# Substitutions in a minibinder against Borreliella burgdorferi RuvA

The target was the Holliday junction branch migration complex subunit RuvA from Borreliella burgdorferi.

Target sequence: MINKIHGKVIEKKESSLVLMTTVFEFELLVSAFCLANFNLSDKVELFTYLYTRENELKLFGFLNSDEREIFKELIGVSGVGPRAALRVLSNIRYNEFKEAIDKEDIELVSKIKGIGKKMAGKMFLHLQGKLLINSELESTGLFRFKELEESIVSMGFDRKIVNSKIREAFNLAEFANLKDSEKEQFLFKEVLKRISN

Starting binder sequence: SSPRTRRYSDKVIKAVQEGKSAREILELIKEFYNYMAGVVARGGEMPKEEALENLVDIGLHLDAAASKTKDPELLEEIFDYAFMSHRLGKKVRQ

Modelled complex:
Amino acid sequence: MINKIHGKVIEKKESSLVLMTTVFEFELLVSAFCLANFNLSDKVELFTYLYTRENELKLFGFLNSDEREIFKELIGVSGVGPRAALRVLSNIRYNEFKEAIDKEDIELVSKIKGIGKKMAGKMFLHLQGKLLINSELESTGLFRFKELEESIVSMGFDRKIVNSKIREAFNLAEFANLKDSEKEQFLFKEVLKRISN
Amino acid sequence: SSPRTRRYSDKVIKAVQEGKSAREILELIKEFYNYMAGVVARGGEMPKEEALENLVDIGLHLDAAASKTKDPELLEEIFDYAFMSHRLGKKVRQ
């Protein structure tokens, strides 16, 4: 619901910023990097995530949408809560974290207070491929077809082959000339055609 | 999965084992698809995870049917149902 908040920093706490909008004050839980980035009275724009569980309602703030997406993926890991996820983002910049995932550098993450090797291992297993593939797909416009890739892989096809055929079909002139509403169906069927023959 | 749902899947599996044609297998898969489309449309009858697993099974059956034919018109129909199953899965995830 709330995607971003524009406001003035009226208070800095240990792990949060208080932003004043026209009539409301919002307390946003933020990473140490985000906290260090702003001073009192700064006008800021933060990407937000509203966390809800049972009797808990917390608003998290991020410098950019990539950090928010990493946070959301991290809290999706069994045994990883928002505090652990925020601690990761407070100790490792998001681009360094993406690289650590790709290289399977579990030690970098497991050295963070409260993260341990078991939790770091769960994070890496869950995130492996998602962050790098998603970033690459966004830069090429392929991200909107991620569910299509997963659907075809779930039919029993090799992910590398499926990904290769998606790229081939995406670059066809016929695909480029389609109405936007026709593109997903064309891509899905073209990929199946290429991997089935 | 429920006994009713298993009957649809079992009919397709039996047809594959008996060496039925790709057309015959596809017609059974269409019945399974139509059943799942009804379940998804009504909502709340089937847990989301179970619905997604059944749609994966439909996809696997469609792949098996595709492997049994080179008829381009039949393949097009099979791929249409594969895409329809993909779209139904997106509805389940919403």
């Amino acid at each position: 619901m709330i995607n971003k908040i524009h406001g003035k920093v009226i208070e800095k706490k240990e792990s949060s910023l208080v932003l004043m909008t026209t009539v409301f004050e919002f307390e946003l839980l933020v990473s140490a990097f985000c906290l260090a980035n702003f001073n009192l009275s700064d006008k800021v724009e933060l990407f937000t995530y509203l966390y809800t569980r049972e009797n808990e309602l917390k608003l998290f703030g991020f410098l950019n949408s990539d950090e928010r997406e990493i946070f959301k993926e991290l809290i999706g890991v069994s045994g990883v809560g928002p505090r652990a996820a925020l601690r990761v983002l407070s100790n490792i910049r998001y681009n360094e974290f993406k690289e650590a995932i790709d290289k399977e550098d579990i030690e970098l993450v497991s050295k963070i207070k409260g993260i341990g090797k078991k939790m770091a291992g769960k994070m890496f297993l869950h995130l492996q491929g998602k962050l790098l593939i998603n970033s690459e797909l966004e830069s090429t416009g392929l991200f909107r077809f991620k569910e299509l890739e997963e659907s075809i892989v779930s039919m029993g096809f090799d992910r590398k082959i499926v990904n290769s055929k998606i790229r081939e079909a995406f670059n066809l002139a016929e695909f480029a000339n389609l109405k936007d509403s026709e593109k997903e169906q064309f891509l899905f069927k073209e990929v199946l055609k290429r991997i089935s023959n | 999965s429920s006994p009713r749902t298993r009957r649809y899947s079992d009919k397709v599996i039996k047809a594959v084992q008996e060496g039925k044609s790709a057309r015959e297998i596809l017609e059974l898969i269409k019945e399974f698809y139509n059943y799942m489309a009804g379940v998804v449309a009504r909502g709340g009858e089937m847990p989301k995870e179970e619905a997604l697993e059944n749609l994966v099974d439909i996809g696997l059956h469609l792949d098996a049917a595709a492997s049994k034919t080179k008829d381009p018109e039949l393949l097009e129909e099979i791929f249409d149902y594969a895409f329809m199953s993909h779209r139904l899965g997106k509805k389940v995830r919403q």

All structures were predicted, and every verdict on binding was computed from them rather than measured.

## 1. K90N

In the starting binder, the first reference, K90 on helix 4 lay against target E147 and formed a salt bridge with target E184. Asparagine left predicted binding about the same. N90 only grazed the two glutamates, suggesting that this salt bridge was dispensable. The substitution was not kept.

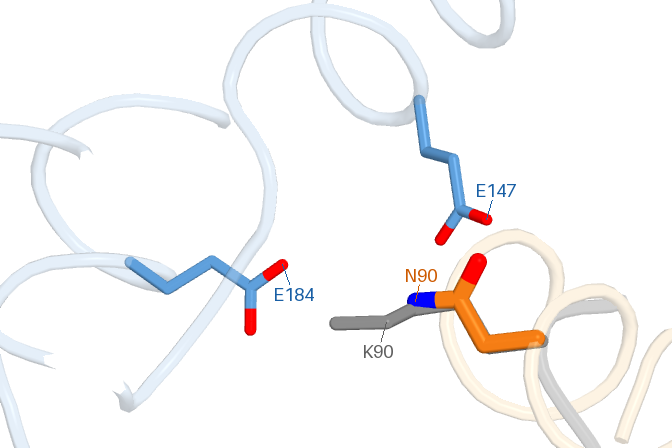
K90N beside target E147 and E184, with the old side chain gray, the new one orange and target residues blue. Dashes in these pictures mark polar contacts in a single prediction; some don't hold up in repeat predictions, and the text doesn't count them.

## 2. D63L+H86L

Binder D63, on helix 3, rested on target F157. H86, on helix 4, touched target E147, L148, S151 and F188 and hydrogen-bonded to S151 and E184. The mutant ranked worse and could not be placed reliably on the target. Losing the well-connected histidine ring may have hurt, but the two effects could not be separated.

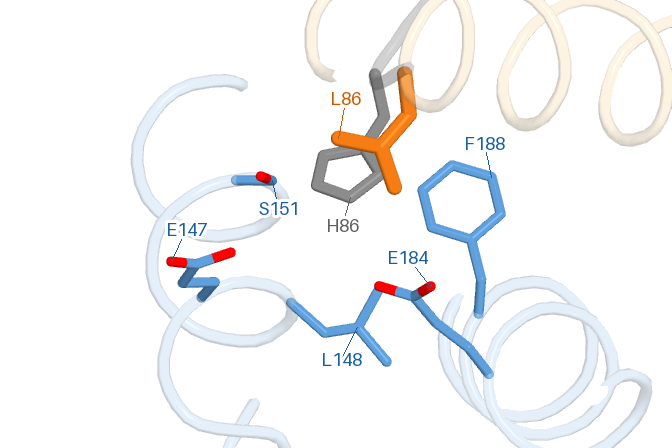
H86L among target E147, L148, S151, E184 and F188.

## 3. G43K+F79Y

The binder's loop residue G43 had no lasting target contact, while F79 on helix 4 lay across target K189, L192 and K193. This mutant scored level with the reference, which stayed. K43 made no stable contact, and Y79 preserved the packing while hydrogen-bonding to target S196. Binder E49 and E53 also reached target R53 and S78, respectively, yet the added contacts brought no evident benefit.

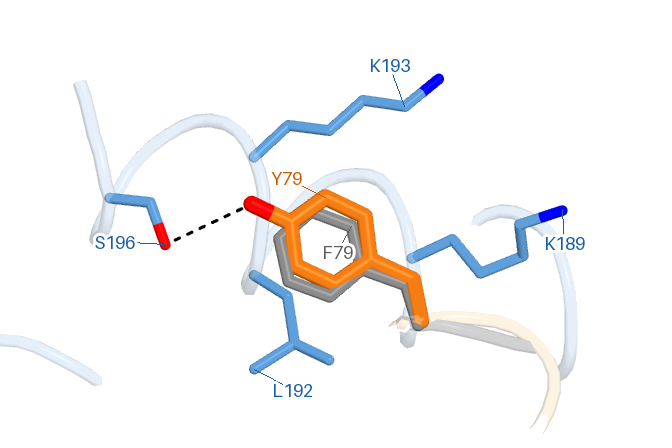
F79Y near target K189, L192, K193 and S196, with the old binder overlaid on the new pose.

## 4. D63W+F79W

Tryptophans replaced binder D63, next to target F157, and F79, against target K189, L192 and K193. Predicted binding was slightly weaker. The pose was uncertain, so crowding by either large ring remained only a possible cause.

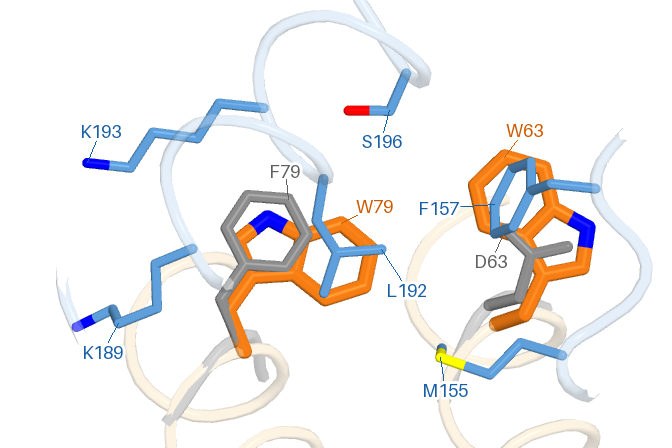
F79W and D63W with target M155, F157, K189, L192, K193 and S196.

## 5. D63I+F83T

Binder D63 touched target F157, and F83 on helix 4 covered target E184, Q185 and F188. The mutant scored below the reference, with no dependable binding arrangement. Threonine probably covered less surface than phenylalanine, and both new side chains were beta-branched, a shape that helices tend to disfavor.

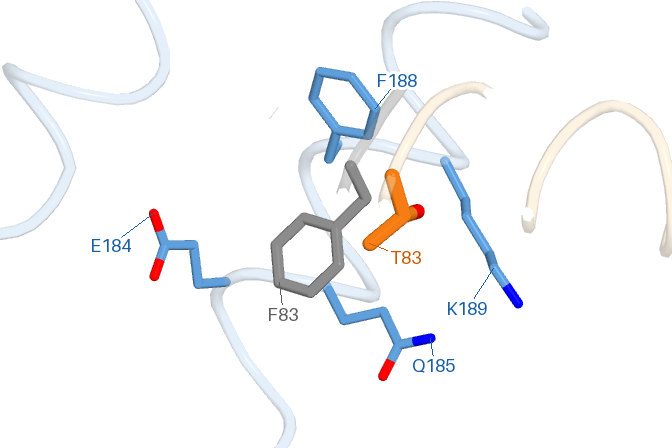
F83T facing target E184, Q185, F188 and K189.

## 6. H86N+R93K

Binder H86 sat against target L148 and F188 and bonded to S151 and E184, whereas R93, near the end of helix 4, only brushed target E147. The mutant was predicted to bind worse, and its placement was unresolved. Loss of the ring seemed the likelier cause, although R93K was never tested alone.

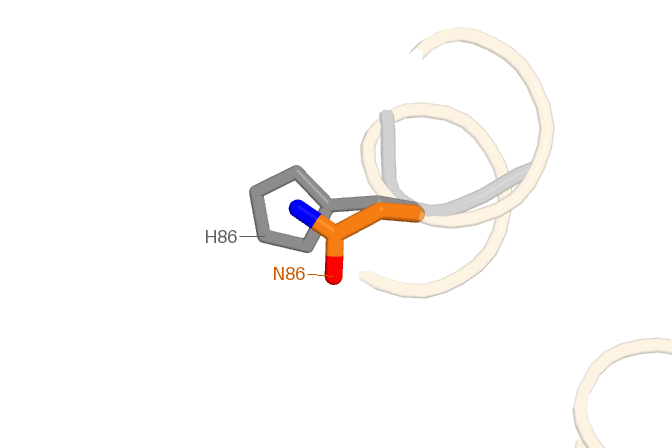
H86N, with the old binder overlaid on the new pose and no target residue close enough to draw.

## 7. V56S+R87K

Binder V56 on helix 3 scarcely reached target S154, and R87 on helix 4 scarcely reached target E184. The modelled interface improved slightly, making this mutant the reference. S56 hydrogen-bonded to the backbone of S154, and K87 formed a salt bridge with E184. Either polar contact could have supplied the small gain.

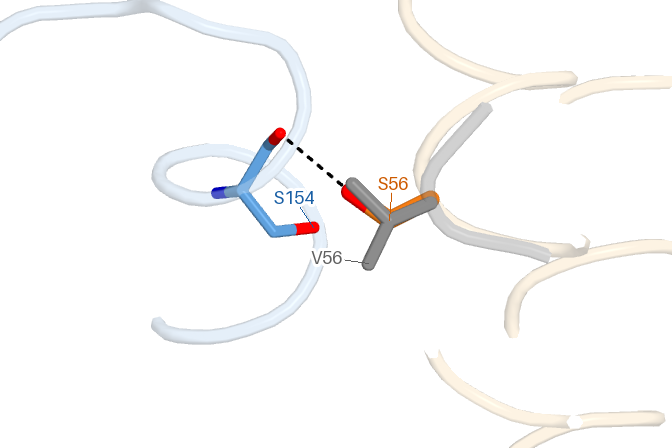
V56S beside target S154.

## 8. F79I

The ring of binder F79 spanned target K189, L192 and K193. With isoleucine there, the design ranked worse and gave no trustworthy pose. Since tyrosine had been tolerated, this site probably favored an aromatic ring long enough to lie across the leucine and the hydrocarbon stems of the lysines.

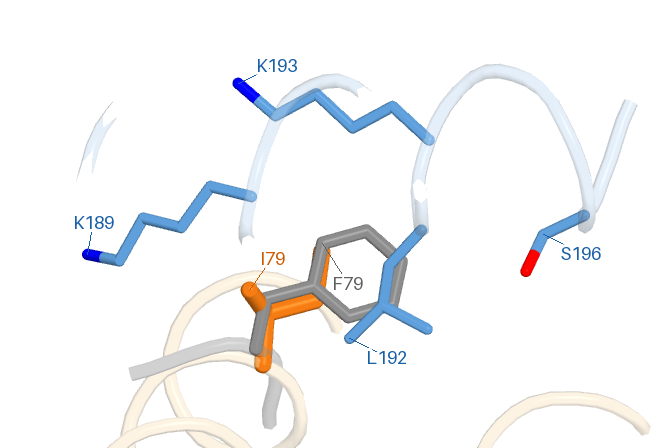
F79I with target K189, L192, K193 and S196.

## 9. G59R+F83W

Binder G59 on helix 3 made marginal contact with target M155, and F83 lay on target E184, Q185 and F188. The modelled interface deteriorated. W83 kept the same partners, while R59 touched target S151 and M155 and hydrogen-bonded to S154. Binder R93 gained contact with target E147, but S56 lost its backbone bond. Added bulk at either site may have disturbed the fit, though the contacts did not settle this.

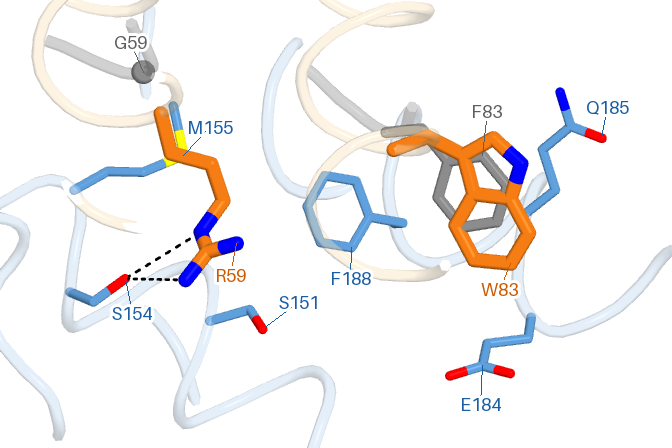
F83W and G59R with target S151, S154, M155, E184, Q185 and F188.

## 10. S1M+L26F

Neither S1, at the binder's amino terminus, nor L26, on helix 2, engaged the target consistently. Predicted binding was essentially unchanged, and the reference stood. The replacements were equally uninvolved, which likely explained the result.

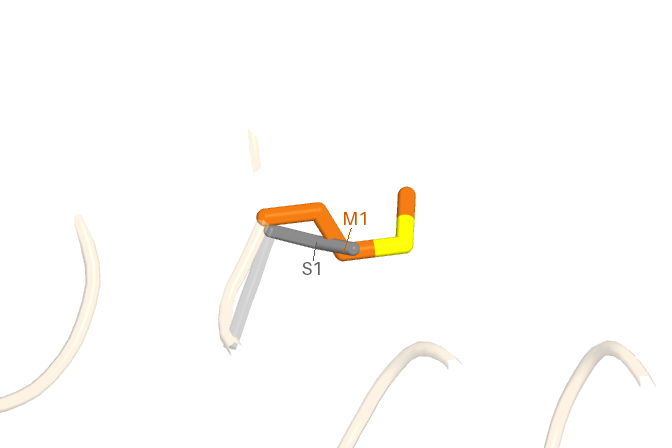
S1M, with no target residue near enough to show.

## 11. H61M

Binder H61 belonged to helix 3 but had no persistent target partner. The mutant ranked alongside the reference and was not carried forward. M61 found no partner either, and new packing between binder E76 and target K189 made no apparent difference.

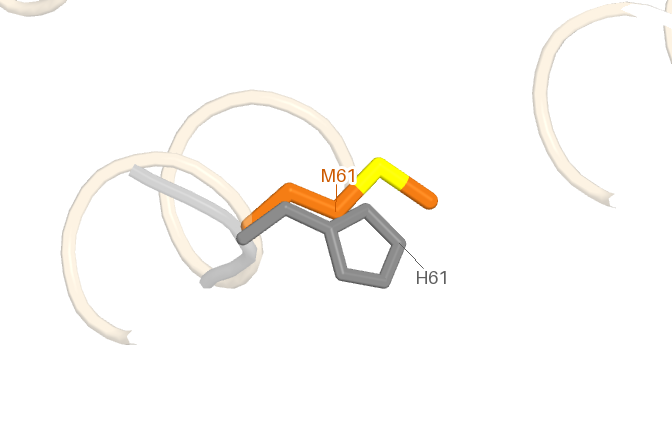
H61M, with no target residue within drawing range.

## 12. D63N

Binder D63 held its carboxylate beside F157, in a target loop. With asparagine, predicted binding was far stronger, and the mutant became the reference. N63 hydrogen-bonded to the backbone of target M155 and nestled against M155 and F157, although binder S56 lost its bond to target S154.

Asparagine is nearly the size of aspartate, but it is neutral and can donate a hydrogen bond to a backbone carbonyl. The gain plausibly came from making that bond while removing a charge from hydrophobic surroundings. The leucine, tryptophan and isoleucine tried earlier also removed the charge, but they could not mimic the small amide, and each came with a second substitution.

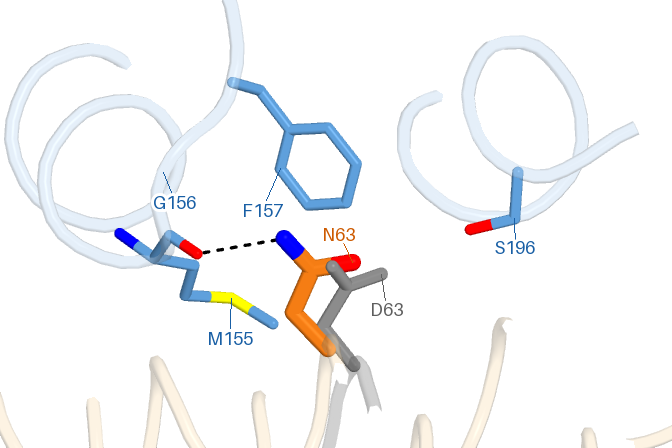
D63N with target M155, G156, F157 and S196.

## 13. S56V+A66M

On binder helix 3, S56 now only skimmed target S154, and A66 had no regular target contact. The mutant scored above the reference and replaced it. The restored V56 remained peripheral, whereas M66 reached target F157. A long, flexible, nonpolar side chain against that ring was the likelier source of the gain, though no mutant isolated it.

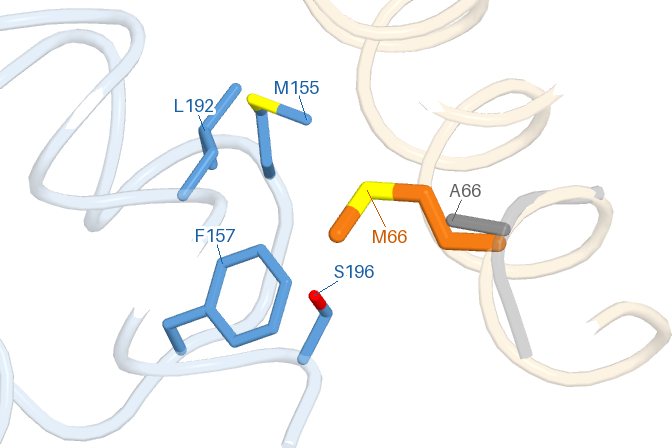
A66M near target M155, F157, L192 and S196.

## 14. F83R

Binder F83 presented its ring to target E184, Q185 and F188. The arginine mutant was predicted to bind far worse. R83 hydrogen-bonded to Q185 and touched F188 and K189. Elsewhere some packing was gained, but binder F79 lost its packing with target K189, as did H86 and K90 with target E147. The new bond apparently could not repay the cost of placing a positive charge beside F188 and K189.

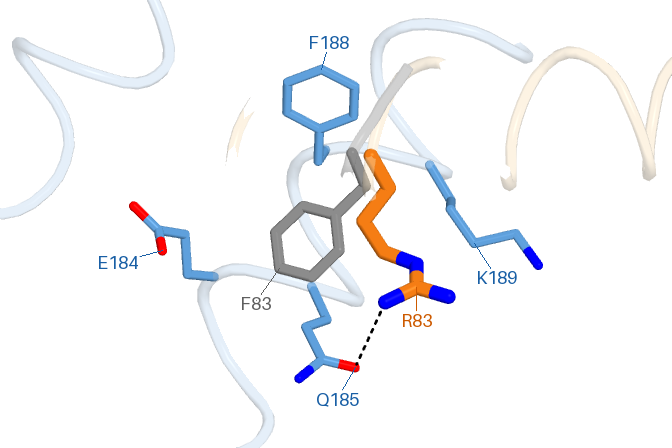
F83R among target E184, Q185, F188 and K189.

## 15. K70L+H86F

K70, in a binder loop, had no sustained target contact, while H86 combined packing with hydrogen bonds to target S151 and E184. The ranking hardly moved, so the reference was retained. L70 stayed out of the interface, and F86 touched target E147, L148, S151, E184 and F188 without those bonds. Set beside the leucine and asparagine mutants, this suggested that a flat ring mattered more here than hydrogen bonding.

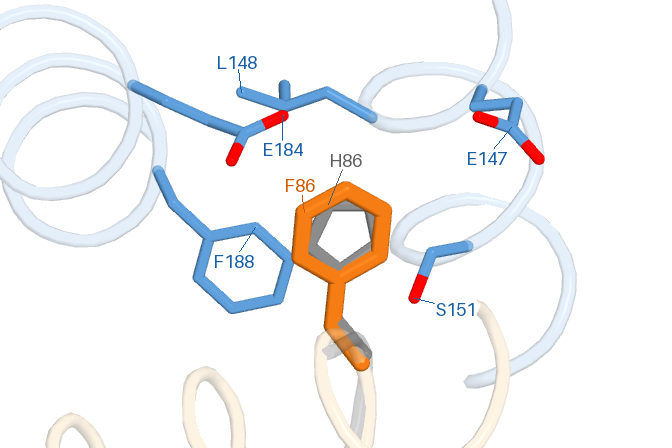
H86F with target E147, L148, S151, E184 and F188.

## 16. A82W+K90Y

On binder helix 4, A82 was tucked against target M155 and F188, and K90 met target E147 and E184. The mutant scored far below the reference, and no convincing pose emerged. Because position 90 had tolerated asparagine, the main suspect was tryptophan overfilling the alanine's space, though tyrosine may have contributed.

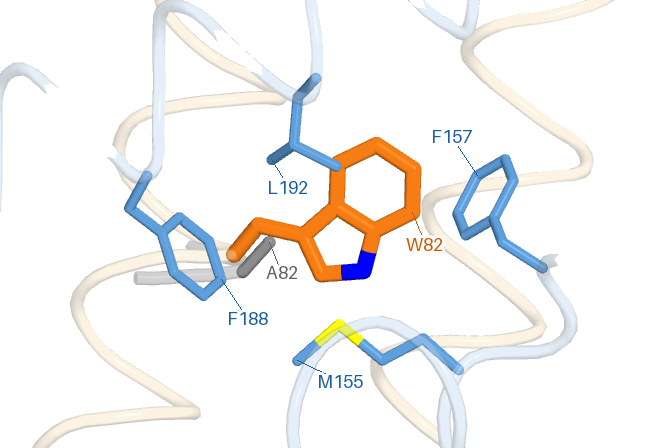
A82W with target M155, F157, F188 and L192.

## The best design and what the target favored

Mutant 13 was the best overall. It carried D63N+A66M+R87K relative to the start, ranked far better than that design and had a confidently predicted interface.

Final binder sequence: SSPRTRRYSDKVIKAVQEGKSAREILELIKEFYNYMAGVVARGGEMPKEEALENLVDIGLHLNAAMSKTKDPELLEEIFDYAFMSHKLGKKVRQ

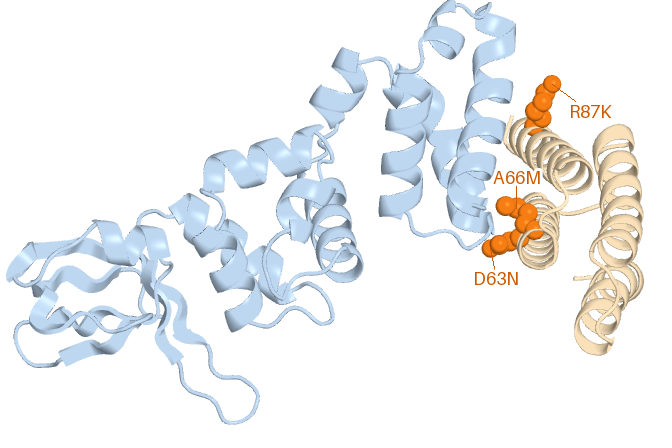
The final complex, with the target pale blue, the binder pale orange and side chains that differ from the start as orange spheres.

On binder helix 3, the predictions favored uncharged side chains around target M155 and F157. The clearest preference was for asparagine at 63, bonding to the target backbone, flanked by nonpolar L60 and M66.

On helix 4, they favored phenylalanine or tyrosine at 79, probably a small residue at 82, phenylalanine at 83, and histidine or phenylalanine at 86, the last three gathered around target F188. Salt bridges bordered this core, joining binder E76 and D80 to target K189, binder K90 to target E184, and binder R93 to target E147. Their value was less clear: the K90 bridge appeared expendable, and the K87 bridge was not among the final contacts.

The predictions argued against aspartate at 63, arginine at 83 and isoleucine at 79. Paired substitutions also cautioned, less firmly, against removing the rings at 83 and 86 or adding bulk at 59, 82 and 83.